Designing a minibinder for a barstar domain

The target is a barstar (barnase inhibitor) domain-containing protein from Xanthomonadales.

Target sequence: MSSTIDFADAQRNGAYLVGETDLDTLDAAAHDEGHLVRRISLAGCRDKSDLLQRIAKSLAFPATFGANWDALADCLGDLGWLPQAGGYAWLFDHADELRDASENDFDVLCDALDDACKRWKDRGTPCFAFLALPDDAFTSR

Our starting binder, 66 residues long: DEFEEYLDELDRFEDFLEEFAAANDGEEKEEAERLYRKLRRNILGERNYEELEELFEELIEIFESQ

The two are predicted to dock like this:
Amino acid sequence: MSSTIDFADAQRNGAYLVGETDLDTLDAAAHDEGHLVRRISLAGCRDKSDLLQRIAKSLAFPATFGANWDALADCLGDLGWLPQAGGYAWLFDHADELRDASENDFDVLCDALDDACKRWKDRGTPCFAFLALPDDAFTSR
Amino acid sequence: DEFEEYLDELDRFEDFLEEFAAANDGEEKEEAERLYRKLRRNILGERNYEELEELFEELIEIFESQ
């Protein structure tokens, strides 16, 4: 199921939890669709400050980035400093490590990503965020 | 096949949630929003389809309780 989302369809924009084993397949599929793809490793990520710095680095946020949730939302909805692309795909590896360290920061991140993807949906631009968890970490846990 | 059906149900549930939220407030609205977000986040990665169906059923039950 995890590899069947239509990356060309902005109606499907959103933030999704995926298995660790799905991430390379999603990376390749988004790239093949012509999307700008960036990986953000959350290995060892324990708090909001570290999280925001990793995102800012991977997505080349402007030096004026204020390193707070509102600033993240503004940058994710702008992306104007990045190369033009058909759409966007953000791949968060080891996202369980942030969730284990701070469930609240993880939840706020997911909501912020989903909200940003919805704004791109309104503009007709594909935008997807995938957060990788171990297979045993889904709803059945 | 079943995945496309789940995505289509999510689209319909988003519409119902907007109507539900406009007509309700308090605990039922918050619970419906929580369940919808949980369902949407897990739709791709959850391999146990029975768990997904249980989430759909819980959300339907909230919608029908009004």
């Amino acid at each position: 199921m995890s590899s069947t989302i239509d990356f060309a369809d902005a109606q499907r924009n959103g933030a999704y939890l995926v298995g660790e084993t799905d991430l390379d397949t999603l990376d390749a599929a988004a790239h093949d669709e012509g999307h700008l793809v960036r990986r953000i490793s959350l290995a060892g990520c324990r708090d909001k400050s570290d999280l925001l710095q990793r995102i800012a680095k991977s997505l080349a946020f402007p030096a004026t980035f204020g390193a707070n949730w509102d600033a993240l939302a503004d940058c994710l909805g702008d992306l104007g400093w990045l190369p033009q692309a058909g759409g966007y795909a953000w791949l968060f590896d080891h996202a369980d490590e942030l969730r284990d360290a701070s469930e609240n920061d993880f939840d706020v991140l997911c909501d912020a990503l989903d909200d940003a993807c919805k704004r791109w949906k309104d503009r007709g631009t594909p935008c997807f965020a995938f957060l990788a968890l171990p297979d045993d970490a889904f709803t059945s846990r | 096949d079943e995945f496309e059906e789940y995505l289509d149900e999510l689209d319909r549930f988003e519409d119902f949630l907007e109507e539900f939220a406009a007509a309700n407030d308090g605990e039922e609205k918050e619970e419906a929003e929580r369940l919808y977000r949980k369902l949407r986040r897990n739709i791709l990665g959850e391999r146990n389809y029975e768990e997904l169906e249980e989430l759909f059923e819980e959300l339907i039950e909230i919608f029908e309780s009004q």

The target's site centres on a strand carrying Y16 and L17, with R12 nearby and a helix bearing the acidic D107, D111, D114 and D115. The binder meets it mainly with its first two helices and the following loop. All structures and outcomes here come from computation and have not been tested experimentally. Each design mutates the current lead, initially the starting binder, and is compared with it.

What is L55S likely to do to binding? Prediction: likely nothing. Neither leucine nor serine makes steady target contact from this spot in the binder's third helix. We keep the starting design.

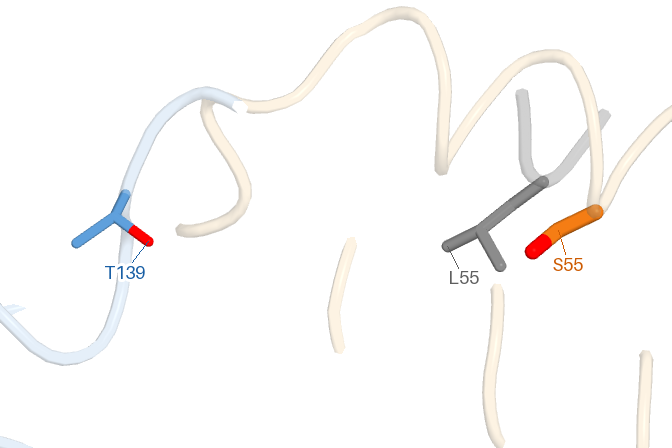
L55S near target T139, with the old side chain gray, the new one orange and target residues blue. The close-ups each come from a single predicted structure, whose polar contacts are dashed; the text counts only contacts that most of the models share.

Is the R40I, Y49V design predicted to bind more strongly? Prediction: no, far more weakly, with no reliable pose. R40, in helix 2, hydrogen-bonds to the backbone of target N13 and pairs with D114, while Y49 rests on target M1. Isoleucine cannot supply those polar contacts, though either mutation could be responsible.

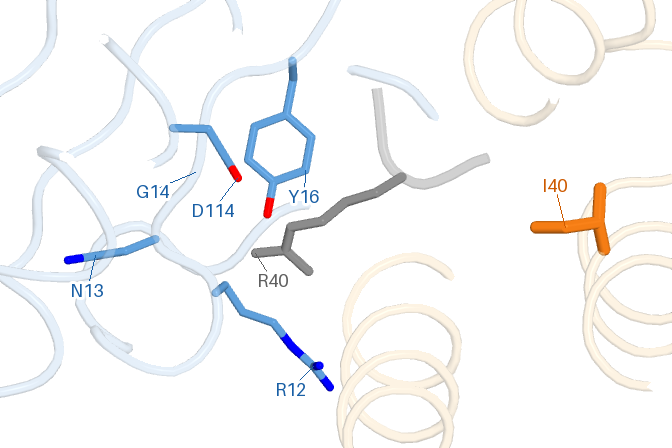
R40I, overlaid on the earlier pose, with target R12, N13, Y16 and D114.

What is the expected net effect of L7F with E51V? Prediction: a net gain in binding. In helix 1, L7 lies against target R12, and the larger F7 reaches Y16 too. Position 51 only grazes the target before and after. Binder R37 gains a salt bridge to D115, and R40 trades D114 for hydrogen bonds to Q11 and Y16. Aromatic packing is a plausible cause, but the mutations come together, and both enter the current lead.

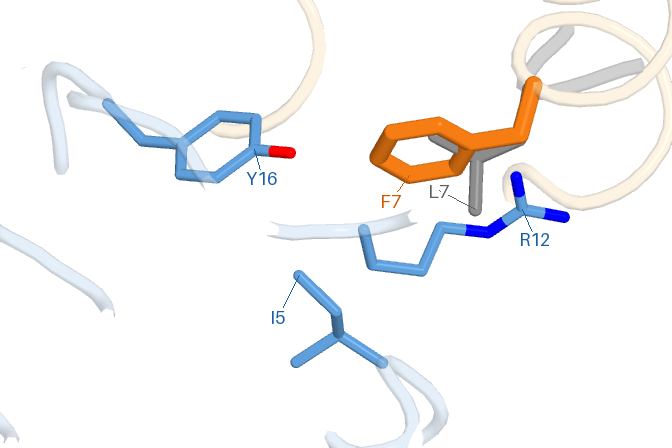
L7F with target I5, R12 and Y16.

How is R41H likely to affect binding? Prediction: likely diminish it greatly, leaving no trustworthy pose. Binder R41 pairs its backbone with target L17, packs against L17 and C110, and forms salt bridges with D107 and D111. Histidine, shorter and mostly neutral, probably cannot span that greasy stretch and satisfy the acids.

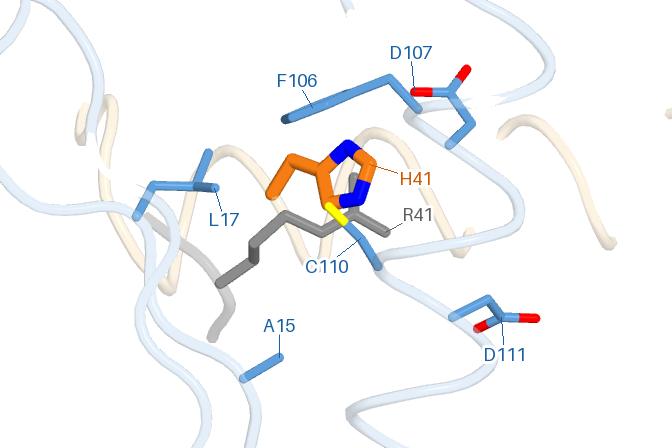
R41H with target L17, D107, C110 and D111.

Should D11Y with N48L make a stronger binder? Prediction: no, a far weaker one that cannot be placed confidently. Tyrosine removes the charge with which binder D11 pairs with target R12. That seems the likelier cause, since loop residue N48 has no steady contact, but a disturbed loop is also possible.

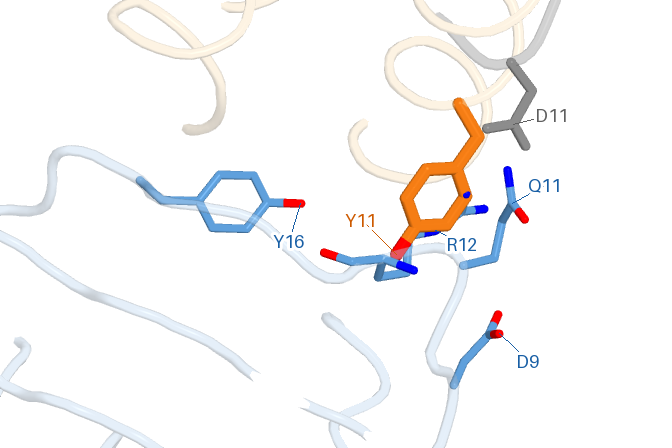
D11Y, overlaid on the earlier pose, with target Q11, R12 and Y16.

What net change do we expect from E14D and N42F? Prediction: a net loss in binding. Binder E14 reaches target K121, whereas the shorter aspartate holds no steady contact. F42 packs on target L17 and F138, which asparagine only brushes, but binder R37 loses D115 and R40 loses Q11 and Y16. The added packing apparently does not repay the losses.

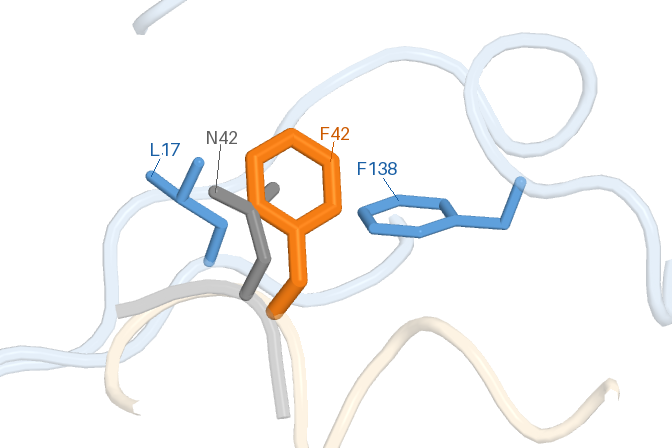
N42F with target L17 and F138.

What are R37Q and R47M likely to do? Prediction: likely diminish binding. Neutral glutamine gives up the salt bridges from binder R37 to target D111 and D115. In the loop, M47 packs on target M1, which R47 only skims, and gains a backbone hydrogen bond to S140. The lost charge may matter more, and binder R41 also lets go of D107.

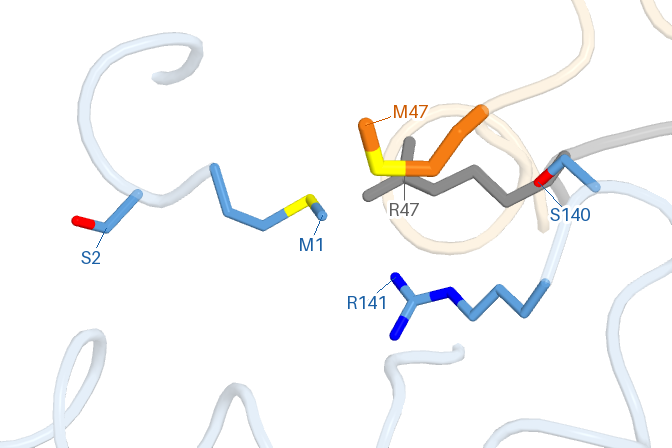
R47M with target M1 and S140.

Is the E50Y design modelled as a stronger binder? Prediction: no, it binds about as well. Neither side chain engages the target steadily from helix 3, so E50 stays.

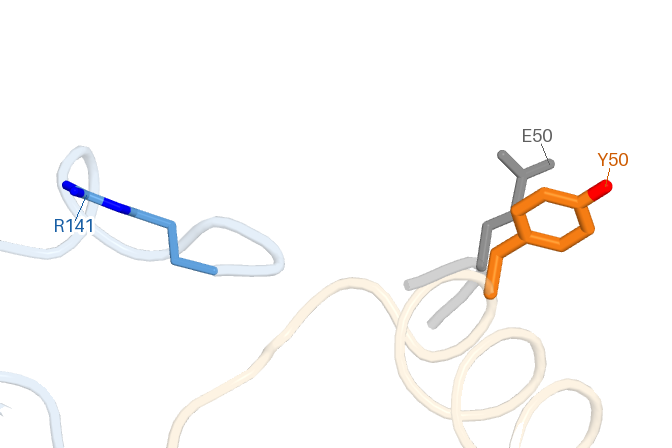
E50Y near target R141.

On balance, what should F7L with R40Q do? Prediction: a large net loss, with no dependable pose. The binder gives up the ring lying on target R12 and Y16, and the arginine that hydrogen-bonds to Q11, N13 and Y16. The starting design docks with leucine at 7, so suspicion falls on R40Q, though it is not tested alone.

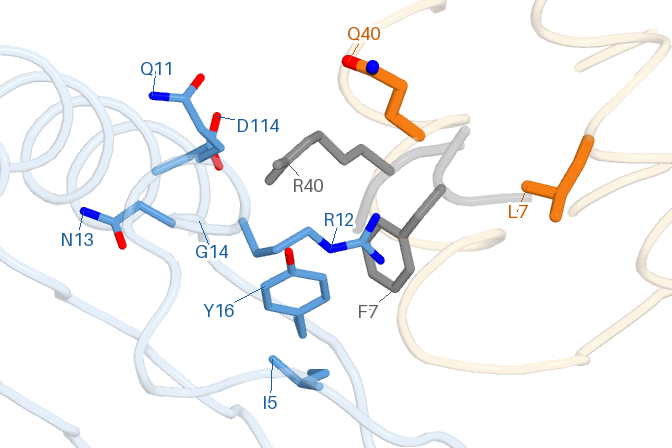
R40Q and F7L with target Q11, R12, N13 and Y16.

What is R41H likely to do alongside E46P? Prediction: likely diminish binding severely, and no convincing pose emerges. Proline replaces a binder loop residue resting on target F138. But R41H, which removes the arginine serving D107 and D111, does as badly alone, so we learn little about proline here.

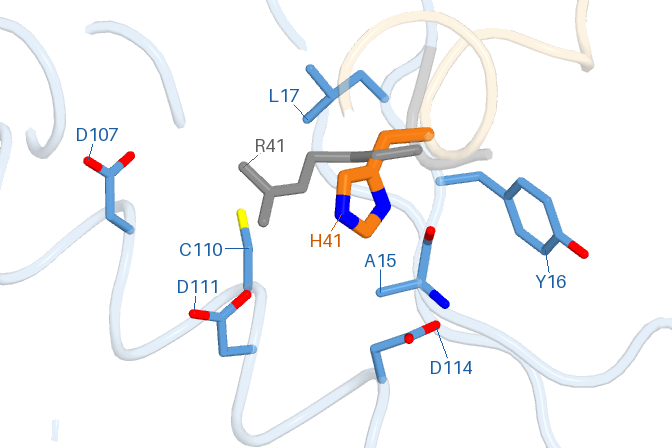
R41H with target L17, D107, C110 and D111.

Would we expect F7P to bind more strongly? Prediction: no, much more weakly, without a credible pose. Proline removes the ring covering target R12 and Y16. Lacking a backbone NH, it probably distorts helix 1 as well.

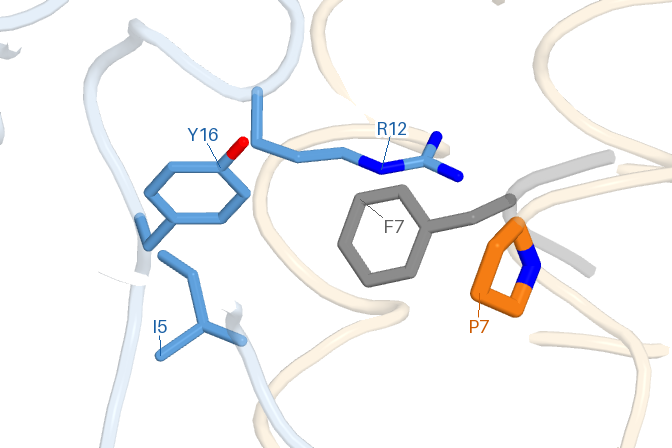
F7P with target I5, R12 and Y16.

What is the computed net effect of F3L with A21L? Prediction: a net gain in binding. Binder F3 only brushes target S2 and T4, whereas L3 settles against S3. Position 21 has no steady target contact either way. Leucine may fit this edge better or steady helix 1, but we cannot separate the two mutations. Both join the current lead.

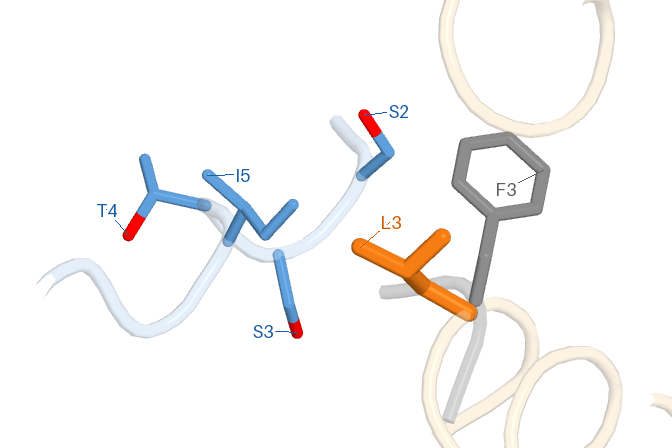
F3L with target S2, S3, T4 and I5.

How are K38F and N42R likely to change binding? Prediction: likely diminish it sharply, with no reliable placement. In helix 2, K38 just grazes target R141, and N42 grazes L17 and F138. Arginine may bring unwelcome bulk and charge to that hydrophobic patch, but such light contacts do not explain the size of the loss.

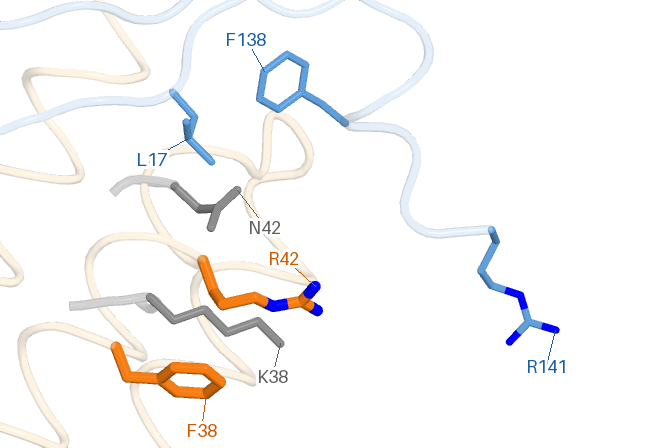
N42R and K38F with target L17, F138 and R141.

Is D1N with I43H expected to be a stronger binder? Prediction: no, a far weaker one, lacking a confident pose. Binder D1 hydrogen-bonds to target S3, and I43 packs against Y16. Asparagine can still form hydrogen bonds, so replacing a greasy side chain with polar histidine is the more probable culprit.

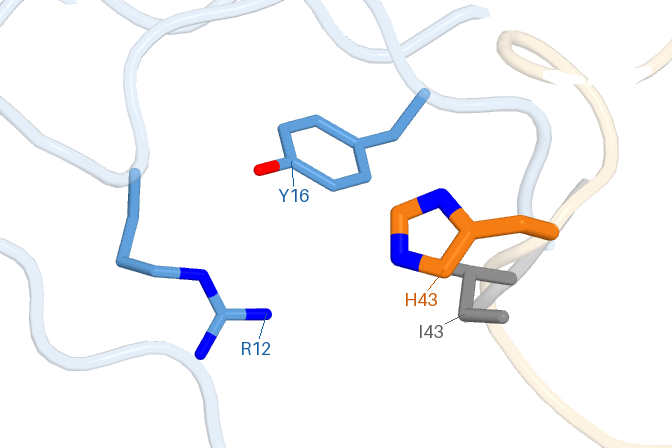
I43H with target R12 and Y16.

What net effect should R37Y have? Prediction: a net loss in binding. The binder's arginine lies on target D111 and pairs with both D111 and D115, while tyrosine merely skims D114 and K118. Together with the design containing R37Q, this suggests that the acidic helix favors a positive partner.

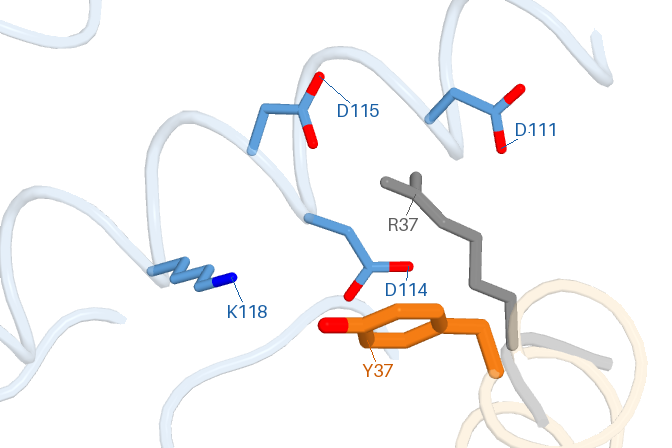
R37Y with target D111, D114, D115 and K118.

What is F7W likely to do to binding? Prediction: likely diminish it. In the current lead, F7 touches target I5, R12 and Y16. Tryptophan keeps R12 and Y16 but loses I5, and binder L44 slips off target V18. The larger ring seems to fit less well.

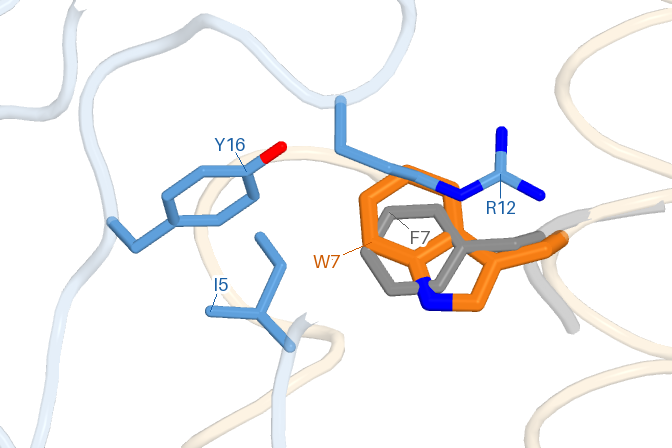
F7W with target I5, R12 and Y16.

Is the K29A design predicted to be a stronger binder? Prediction: yes, stronger. Neither residue makes steady target contact from this part of helix 2. Binder E14 switches from target K121 to K118, but the contacts do not really explain the gain. K29A goes into the current lead.

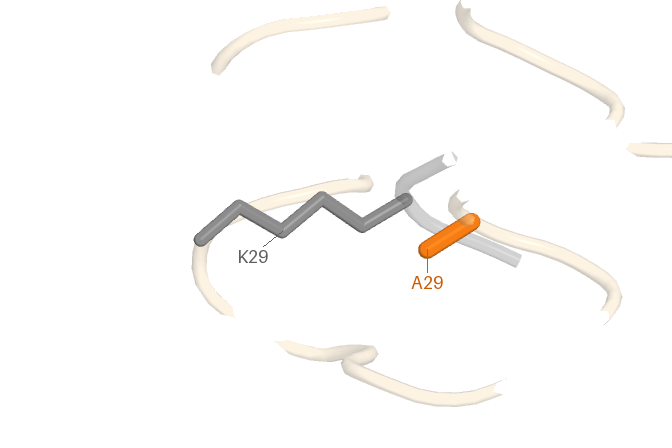
K29A, with no target residue close enough to draw.

What do we expect overall from D8R with E50D? Prediction: a net loss in binding. Binder D8 grazes target R12, whereas R8 makes no steady contact and may be repelled by it. Position 50 stays off the target, and binder R41 loses its salt bridge to D107. Repulsion is plausible, but the mutations are not tested separately.

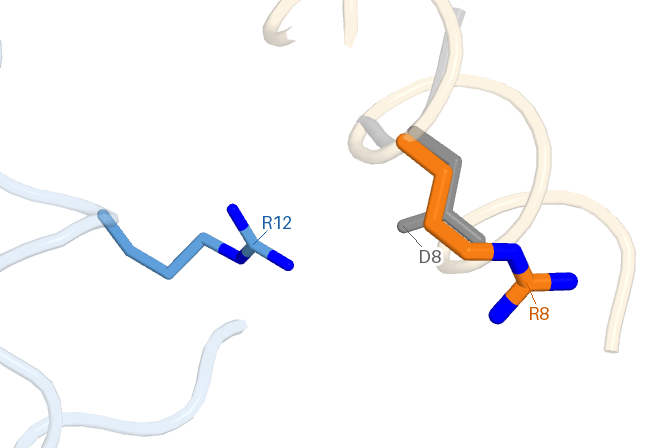
D8R with target R12.

What is the likely effect of E28A on binding? Prediction: likely nothing. This helix 2 position has no steady target contact before or after. Binder E14 loses its salt bridge to K118 at no evident cost, and we keep E28.

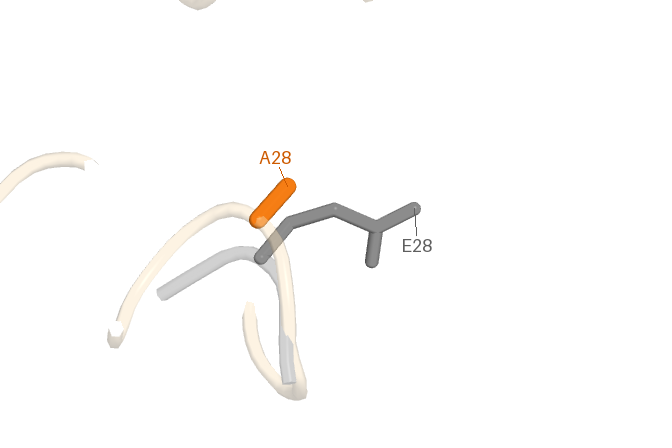
E28A, with no target residue near enough to draw.

The best design overall carries F3L, L7F, A21L, K29A and E51V. It has a confidently modelled interface and is predicted to bind far better than the start.

Final sequence: DELEEYFDELDRFEDFLEEFLAANDGEEAEEAERLYRKLRRNILGERNYEVLEELFEELIEIFESQ

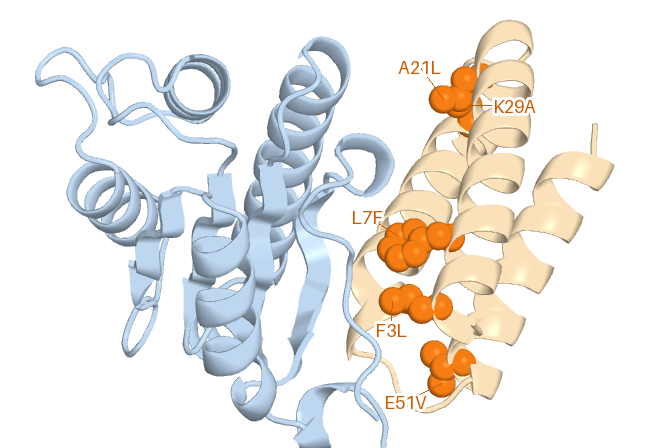
The final complex, with the target pale blue, the binder pale orange and side chains that differ from the start as orange spheres.

So what does this target want? The predictions favor arginine at binder positions 37 and 41, facing the target's acidic D107, D111 and D115, and probably at 40, hydrogen-bonding to N13 and Y16. The backbones of binder R41 and G45 pair with target L17. Around target Y16 they favor hydrophobic packing, with phenylalanine at binder position 7 supported by I43 and L44. Acidic binder residues E4 and D11 meet target R12, while E14 reaches a lysine and R47 pairs with D22.

The predictions argue against replacing the arginines at 37, 40 and 41, and against proline or tryptophan at 7. Less certainly, since these come from paired mutations, they disfavor bulk at 42, a polar residue at 43, and adding positive charge or removing negative charge near target R12.